Our target is a helix-turn-helix transcriptional regulator from Actinomycetes, with this sequence: MDRLAGTLLTSASTLFTRFKQTTGMSPAQYLKRARLGEARRRMVVLGETAARAATAVGYRSASHFSRDYREAYGRPPAEDAAGVREAFAAVG

The binder started out as this nanobody: DVQLVESGGGLVQPGGSLRLSCAASESISEFQPMAWYRQGPGEQRELVAVIVSPDLPKYADSVKGRFTISRDNAKNMVYLLMSNLRPEDTAVYYCNRINSSPWGQGTQVTVSS

Predicted complex (target, then binder):
Amino acid sequence: MDRLAGTLLTSASTLFTRFKQTTGMSPAQYLKRARLGEARRRMVVLGETAARAATAVGYRSASHFSRDYREAYGRPPAEDAAGVREAFAAVG
Amino acid sequence: DVQLVESGGGLVQPGGSLRLSCAASESISEFQPMAWYRQGPGEQRELVAVIVSPDLPKYADSVKGRFTISRDNAKNMVYLLMSNLRPEDTAVYYCNRINSSPWGQGTQVTVSS
């Protein structure tokens, strides 16, 4: 990557900066949000536990998943999923 | 604190369409579930649609396939696109955060030939 980026007259750092300017987040942040969004869907729609959903999207540590999830969604995974499922169940 | 103003209601013929709008007085968290409710004459207010994110809406069976809920967080707006309207859809429509008060004035939808 670094050699190719240099050959193409652009650096990996420049590509990351351009991505952030376009999307409002780094590629790593974007991937993290995608993983957390899929975990949320698994818990809400498929009824998976937080631990199973975390593993399914690539987290090795339940506590790391919980921290990232809370940062993104403002609530712990199980609590958030339960609240959303309760709202969905109210829809008749 | 947050005030919600519904609009876009009116009189339409069966089979017609309307788009309801819900304007919030201030920013609402993009993670806060937002909902449309309706209340027909002599009925209790019922939940019609909920949206958490663009890929996580849920609809009451009576409106599934005909109504679409959406939100525009940059504009503090929630929408309900209603298609193929039936007389049974006649009601005052309200938006709100799930299980929250107070309620706005709502917007009247009347479906009649």

The site lay mostly on the target's helices. It offered a hydrophobic surface made of Val44, Val45, Val84, Ala87, Phe88 and Ala90, continuing to Val91 in the tail, along with Ala72, Tyr73 and the basic residues Arg33, Arg40, Arg41 and Arg75. Residues are numbered sequentially along each chain, not by an antibody scheme. Nothing here was measured in an experiment: the structures and binding effects are all computational predictions.

At the outset, the nanobody's CDR2 residues Val50, Val52 and Lys58 gathered around target Phe88. In CDR1, Glu30 formed a salt bridge with target Arg33, and Phe31 lay against target Ala72 and Tyr73. Framework residues Leu47 and Asp61 met the end of the target chain, and Ile98 in CDR3 rested on target Ala87. Each design was built on, and compared with, the best one so far, which I'll call the template.

We begin with binder Lys58 to Ser, which was predicted to be deleterious. The lysine had lain against target Phe88 and Val91, and with serine there the complex could not be modelled reliably. Lysine carries a long hydrocarbon stretch beneath its charge, and serine was probably too short and polar to cover the same surface.

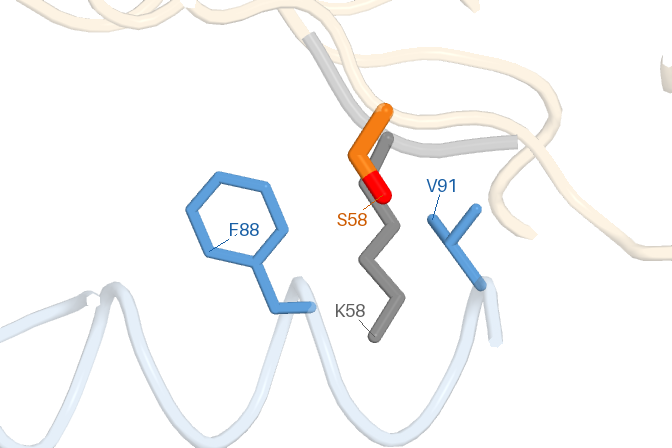
Binder Lys58 to Ser beside target Phe88 and Val91, with the old side chain in gray, the new one in orange and the target's residues in blue. Dashes in these pictures mark polar contacts in a single prediction; a bond that most other predictions lack is treated as absent in the text.

Changing Leu56 to Arg, also in CDR2, was predicted to be deleterious. The leucine had only grazed target Val45 and Phe88, and the mutant had no dependable binding pose. A positive charge may have been unwelcome so near target Arg40.

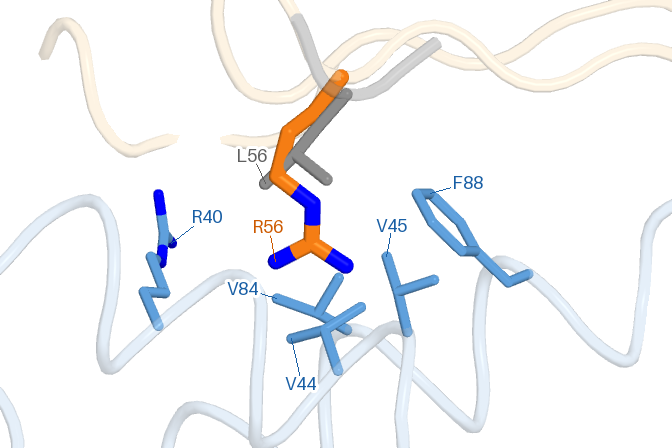
Binder Leu56 to Arg, laid onto the template's pose, with target Arg40, Val44, Val45, Val84 and Phe88.

The next design took binder Lys58 to Ile, and the prediction was neutral. Isoleucine kept the contact with target Phe88 but gave up Val91. The pose also shifted: among other exchanges, binder Leu47 moved from target Ala90 to Phe88, and binder Asn99 gained a hydrogen bond to the backbone of target Gly83. Set beside the serine result, this suggested that position 58 needed nonpolar bulk more than charge. The starting design remained the template.

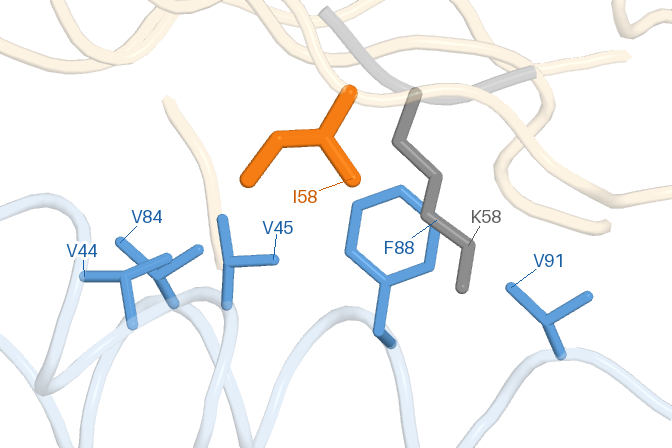
Binder Lys58 to Ile, with target Val44, Val45, Val84, Phe88 and Val91.

Val52 to Ala, in CDR2, was predicted to be beneficial. Valine had pressed against target Arg40, Val84 and Phe88. Alanine still reached Val84 and Phe88, while its backbone now formed a hydrogen bond to Arg40, and binder Leu56 settled against that arginine too. The smaller side chain plausibly let the loop sit closer. This design became the template.

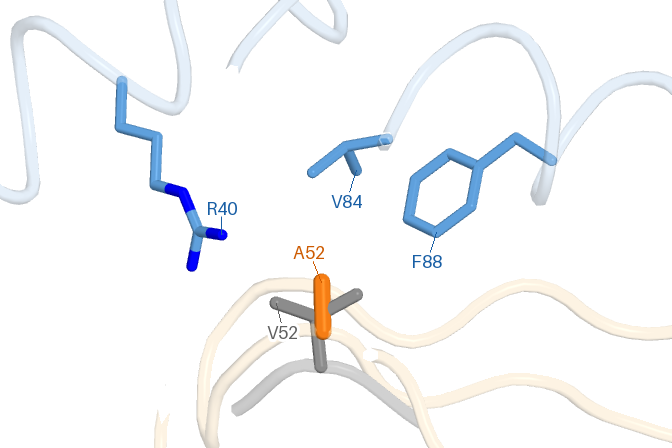
Binder Val52 to Ala, with target Arg40, Val84 and Phe88.

On that background, binder Leu56 to Trp came out neutral in the prediction. Where leucine had touched target Arg40 and Arg41, tryptophan spread across Arg41, Val44, Val45 and Phe88. Elsewhere, binder Gln32 gained a hydrogen bond to target Arg75, but binder Phe31 lost target Ala72 and binder Val50 lost target Val91. The gains and losses may have cancelled, and leucine stayed.

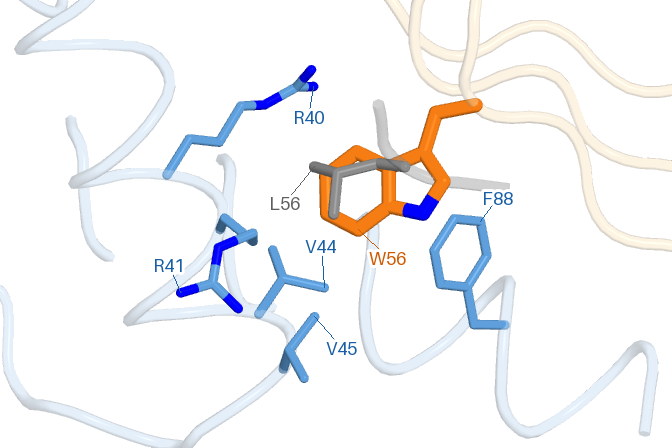
Binder Leu56 to Trp, with target Arg40, Arg41, Val44, Val45 and Phe88.

Two binder mutations then came together, Lys58 to Ser and Ile98 to Pro, and the pair was predicted to be strongly deleterious. The original residues had covered target Phe88, Val91 and Ala87, and without them no convincing complex emerged. Serine had already been unfavorable in the starting design. Proline might have added strain in CDR3, but it was never tested alone.

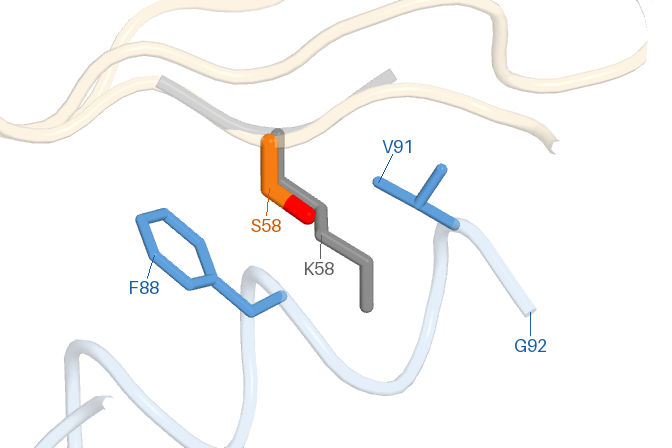
Binder Lys58 to Ser, with target Phe88, Val91 and Gly92.

Another design combined Ala52 to Gly with Tyr59 to Leu in CDR2, and its predicted effect was strongly deleterious. Ala52 had contacted target Arg40, Val84 and Phe88, whereas Tyr59 had only brushed target Val91. The mutant could not be placed with confidence. Glycine may have loosened the loop, or the tyrosine may have supported the nanobody's own structure; this design could not separate the two.

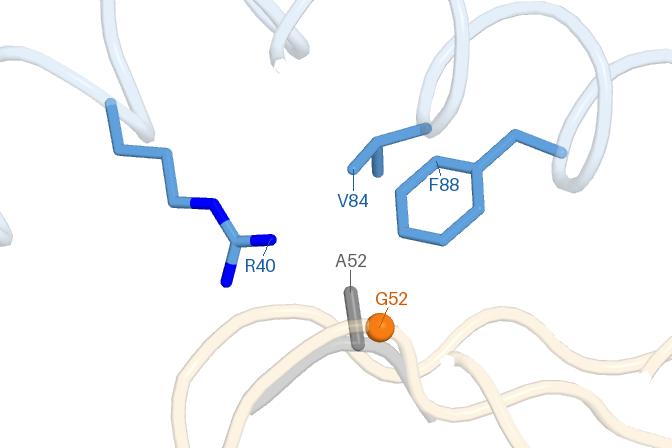
Binder Ala52 to Gly, superimposed on the template's pose, with target Arg40, Val84 and Phe88.

For binder Leu56 to Tyr, the prediction was strongly deleterious. Leucine had rested on target Arg40 and Arg41, and tyrosine left no trustworthy pose to compare. Size alone was an unlikely cause, since the larger tryptophan had been tolerated. Perhaps the hydroxyl group was poorly placed, but the contacts did not settle the question.

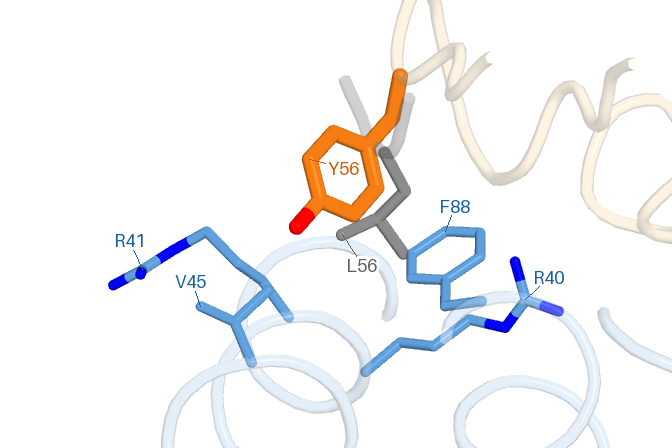
Binder Leu56 to Tyr, with target Arg40, Arg41, Val45 and Phe88.

Ser53 to Glu, in CDR2, was predicted to be deleterious. Serine had hardly reached target Arg40, while glutamate made a salt bridge to it and a hydrogen bond to target Tyr73. Binder Lys58 also gained a hydrogen bond to the backbone of target Phe88, although binder Leu56 lost its hold on Arg40. These contacts did not readily explain the outcome. One possibility is that stripping water from the carboxylate cost more than the new bonds returned.

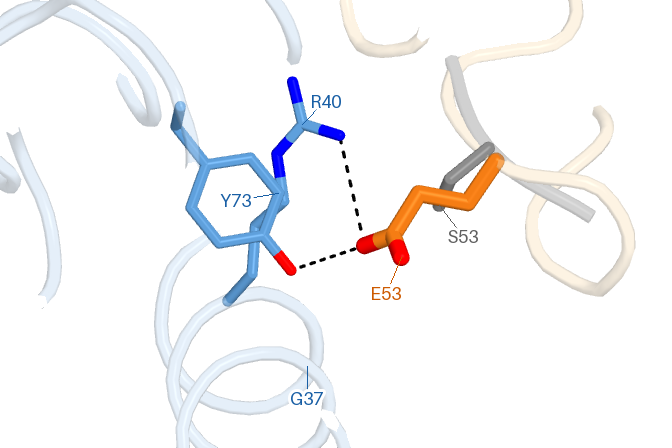
Binder Ser53 to Glu, with target Gly37, Arg40 and Tyr73.

Pairing binder Leu56 to Val with Tyr59 to Gly gave a strongly deleterious prediction. In the template, Leu56 had leaned on target Arg40 and Arg41, and Tyr59 had skimmed target Val91; the mutant's placement was uncertain. Shorter reach at 56 or the missing ring at 59 could have been responsible. Both designs that replaced Tyr59 had fared badly, but each carried a second mutation.

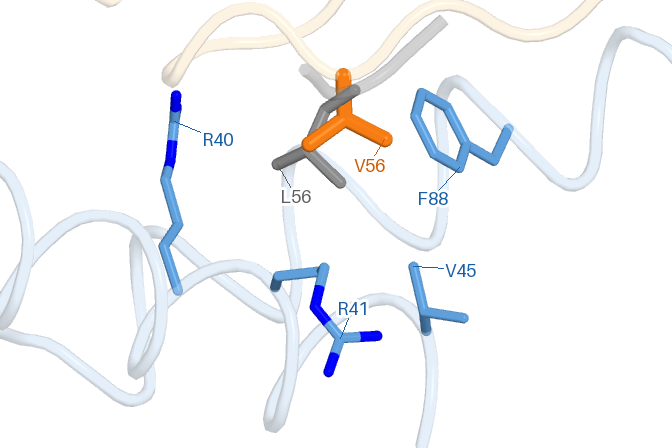
Binder Leu56 to Val, overlaid on the template's pose, with target Arg40, Arg41, Val45 and Phe88.

Next came binder Val50 to Met, predicted to be strongly deleterious. Valine had sat against target Phe88 and Val91, and methionine yielded no reliable complex. Both residues are hydrophobic, so shape was the likelier problem: a long, flexible chain may not have fitted where a compact, branched one did.

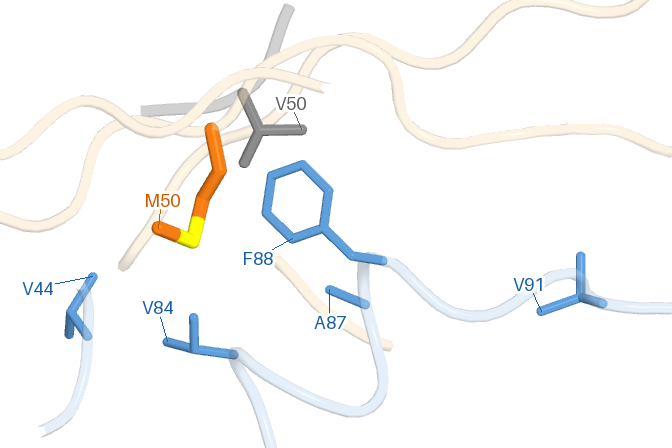
Binder Val50 to Met, with target Val44, Val84, Ala87, Phe88 and Val91.

Over in CDR1, Phe31 to Gly was predicted to be beneficial. The ring's contacts with target Ala72 and Tyr73 disappeared, but the backbone kept its hydrogen bond to target Arg40 and added one to Arg75. Binder Leu56 also reached target Val44, while binder Ala52 lost target Phe88. Glycine's small size and freedom may have helped the backbone meet the arginines, which are good hydrogen bond donors. This design, carrying Gly31 and Ala52, became the template.

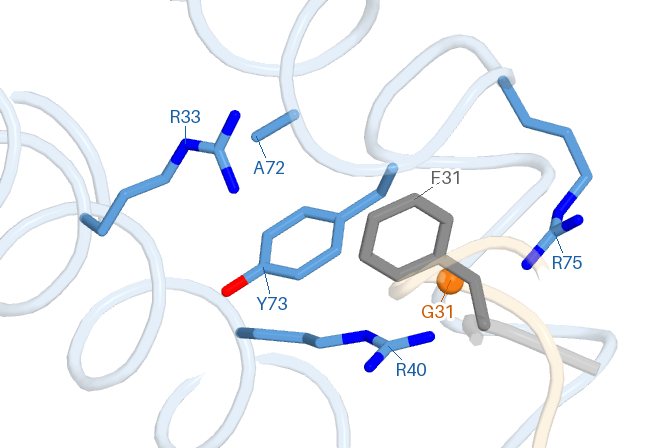
Binder Phe31 to Gly, with target Arg33, Arg40, Ala72, Tyr73 and Arg75.

The following design changed Pro33 to Leu in CDR1 and Pro57 to Ile in CDR2, and together they were predicted to be beneficial. Leu33 packed against target Val84, which the proline had scarcely touched, while position 57 remained at the fringe of target Phe88. Binder Gly31 and Ala52 lost their backbone hydrogen bonds to target Arg40, and Ala52 lost Val84. Better hydrophobic cover of Val84, or release of the prolines' backbone constraints, may have outweighed those losses, though neither mutation could be credited alone. Both were carried into the template.

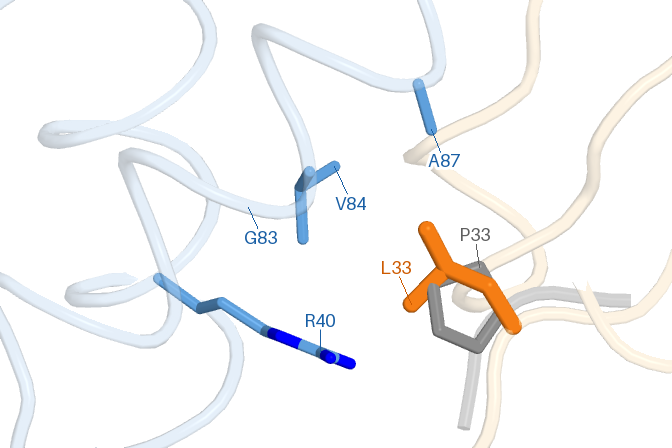
Binder Pro33 to Leu, with target Arg40, Gly83, Val84 and Ala87.

Ser29 to Gly with Leu33 to Ile, both in CDR1, had a neutral predicted effect. Position 29 made no lasting contact with the target in either form, and isoleucine met target Val84 as leucine had. Binder Gly31 and Ala52 recovered their hydrogen bonds to target Arg40, and Ala52 touched Val84 again, which suggested that these contacts were not decisive here. The template was unchanged.

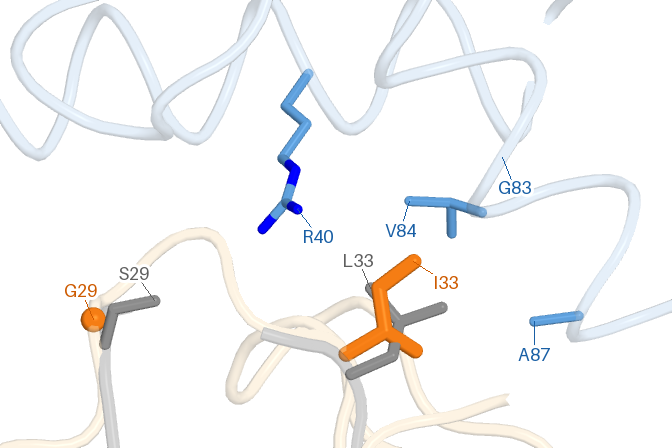
Binder Leu33 to Ile and Ser29 to Gly, with target Arg40, Gly83, Val84 and Ala87.

When binder Leu33 to Met was combined with Leu56 to Tyr, the prediction was strongly deleterious. Methionine kept target Val84 and added Gly83. Tyrosine touched target Val45 and Phe88 but gave up the leucine's contacts with Arg40, Arg41 and Val44. Given its earlier showing alone, tyrosine was the likelier cause, although methionine could have contributed.

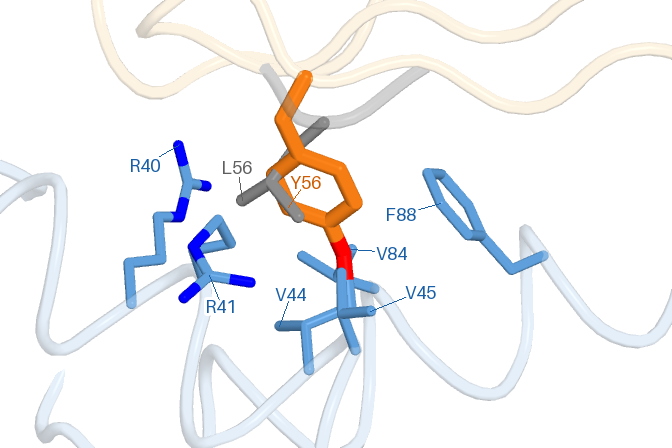
Binder Leu56 to Tyr, with target Arg40, Arg41, Val44, Val45, Val84 and Phe88.

Binder Glu30 to Ala was predicted to be neutral. The salt bridge with target Arg33 vanished, leaving only glancing contacts with target Arg33, Arg40, Ala72 and Tyr73. Water competes well for charged groups, so the bridge may have been worth little overall. The template kept its glutamate.

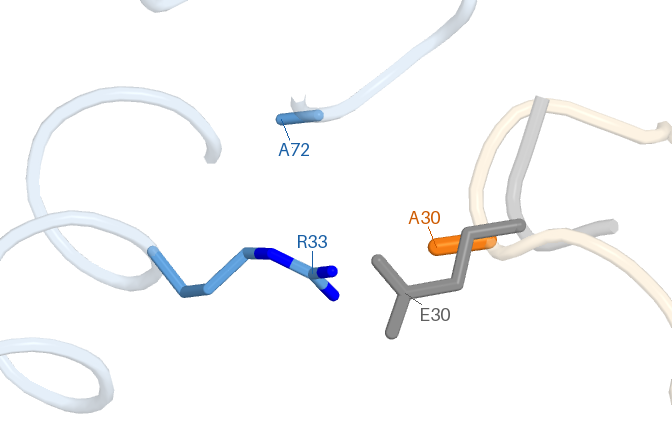
Binder Glu30 to Ala, with target Arg33 and Ala72.

A design with binder Leu33 to Ile and Ile57 to Leu gave a neutral prediction. Ile33 reached target Ala87 as well as Val84, and binder Ala52 regained Val84, while Leu57 only grazed target Phe88, as isoleucine had. These similar side chains seemed largely interchangeable here, and neither mutation was adopted.

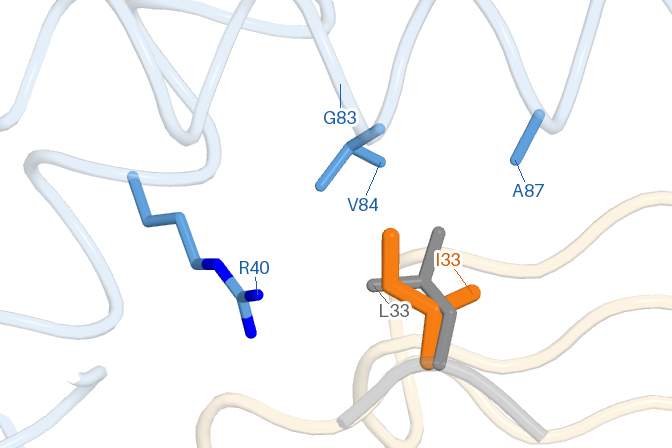
Binder Leu33 to Ile, with target Arg40, Gly83, Val84 and Ala87.

The best design overall therefore carried Phe31 to Gly, Pro33 to Leu, Val52 to Ala and Pro57 to Ile. Relative to the start, the combination was predicted to be strongly beneficial, and its interface was modelled with confidence.

Here is its sequence: DVQLVESGGGLVQPGGSLRLSCAASESISEGQLMAWYRQGPGEQRELVAVIASPDLIKYADSVKGRFTISRDNAKNMVYLLMSNLRPEDTAVYYCNRINSSPWGQGTQVTVSS

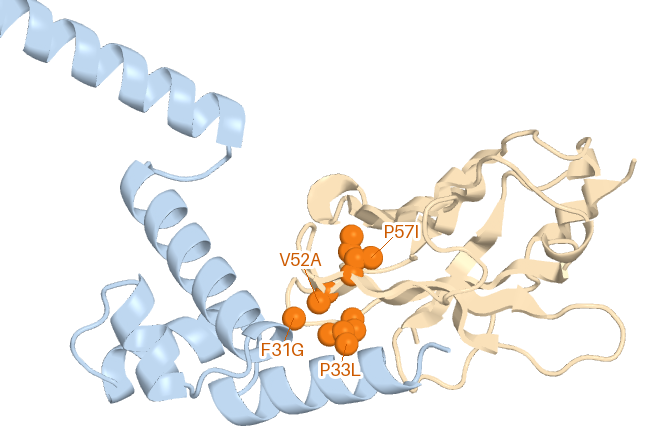
The whole final complex, with the target in pale blue, the binder in pale orange and the side chains that differ from the start as orange spheres.

So what did this target want from a binder? The predictions favored well-fitted nonpolar cover of target Phe88 and Val91, supplied by a compact valine at binder position 50 and a side chain with substantial hydrocarbon, lysine or isoleucine, at 58. At binder position 56 they favored leucine, which spanned target Arg40, Arg41, Val44 and Phe88, and they tolerated tryptophan. Leucine or isoleucine at binder position 33 suited target Val84, though that gain was seen only with Pro57 also replaced. Small residues were preferred at two binder positions: alanine at 52, and glycine at 31, whose backbone bonded to target Arg75. Binder Leu47, Asp61 and Ile98 completed the interface but were never varied individually.

The predictions argued against methionine at binder position 50, arginine or tyrosine at 56 and serine at 58, and less certainly against glycine at 52, proline at 98 or replacing Tyr59. Despite the target's many arginines, they did not reward salt bridges, since adding one through Glu53 was unfavorable and removing the one at Glu30 made little difference. What they favored was hydrophobic side chains of the right shape, with small residues where the binder's backbone approached the target.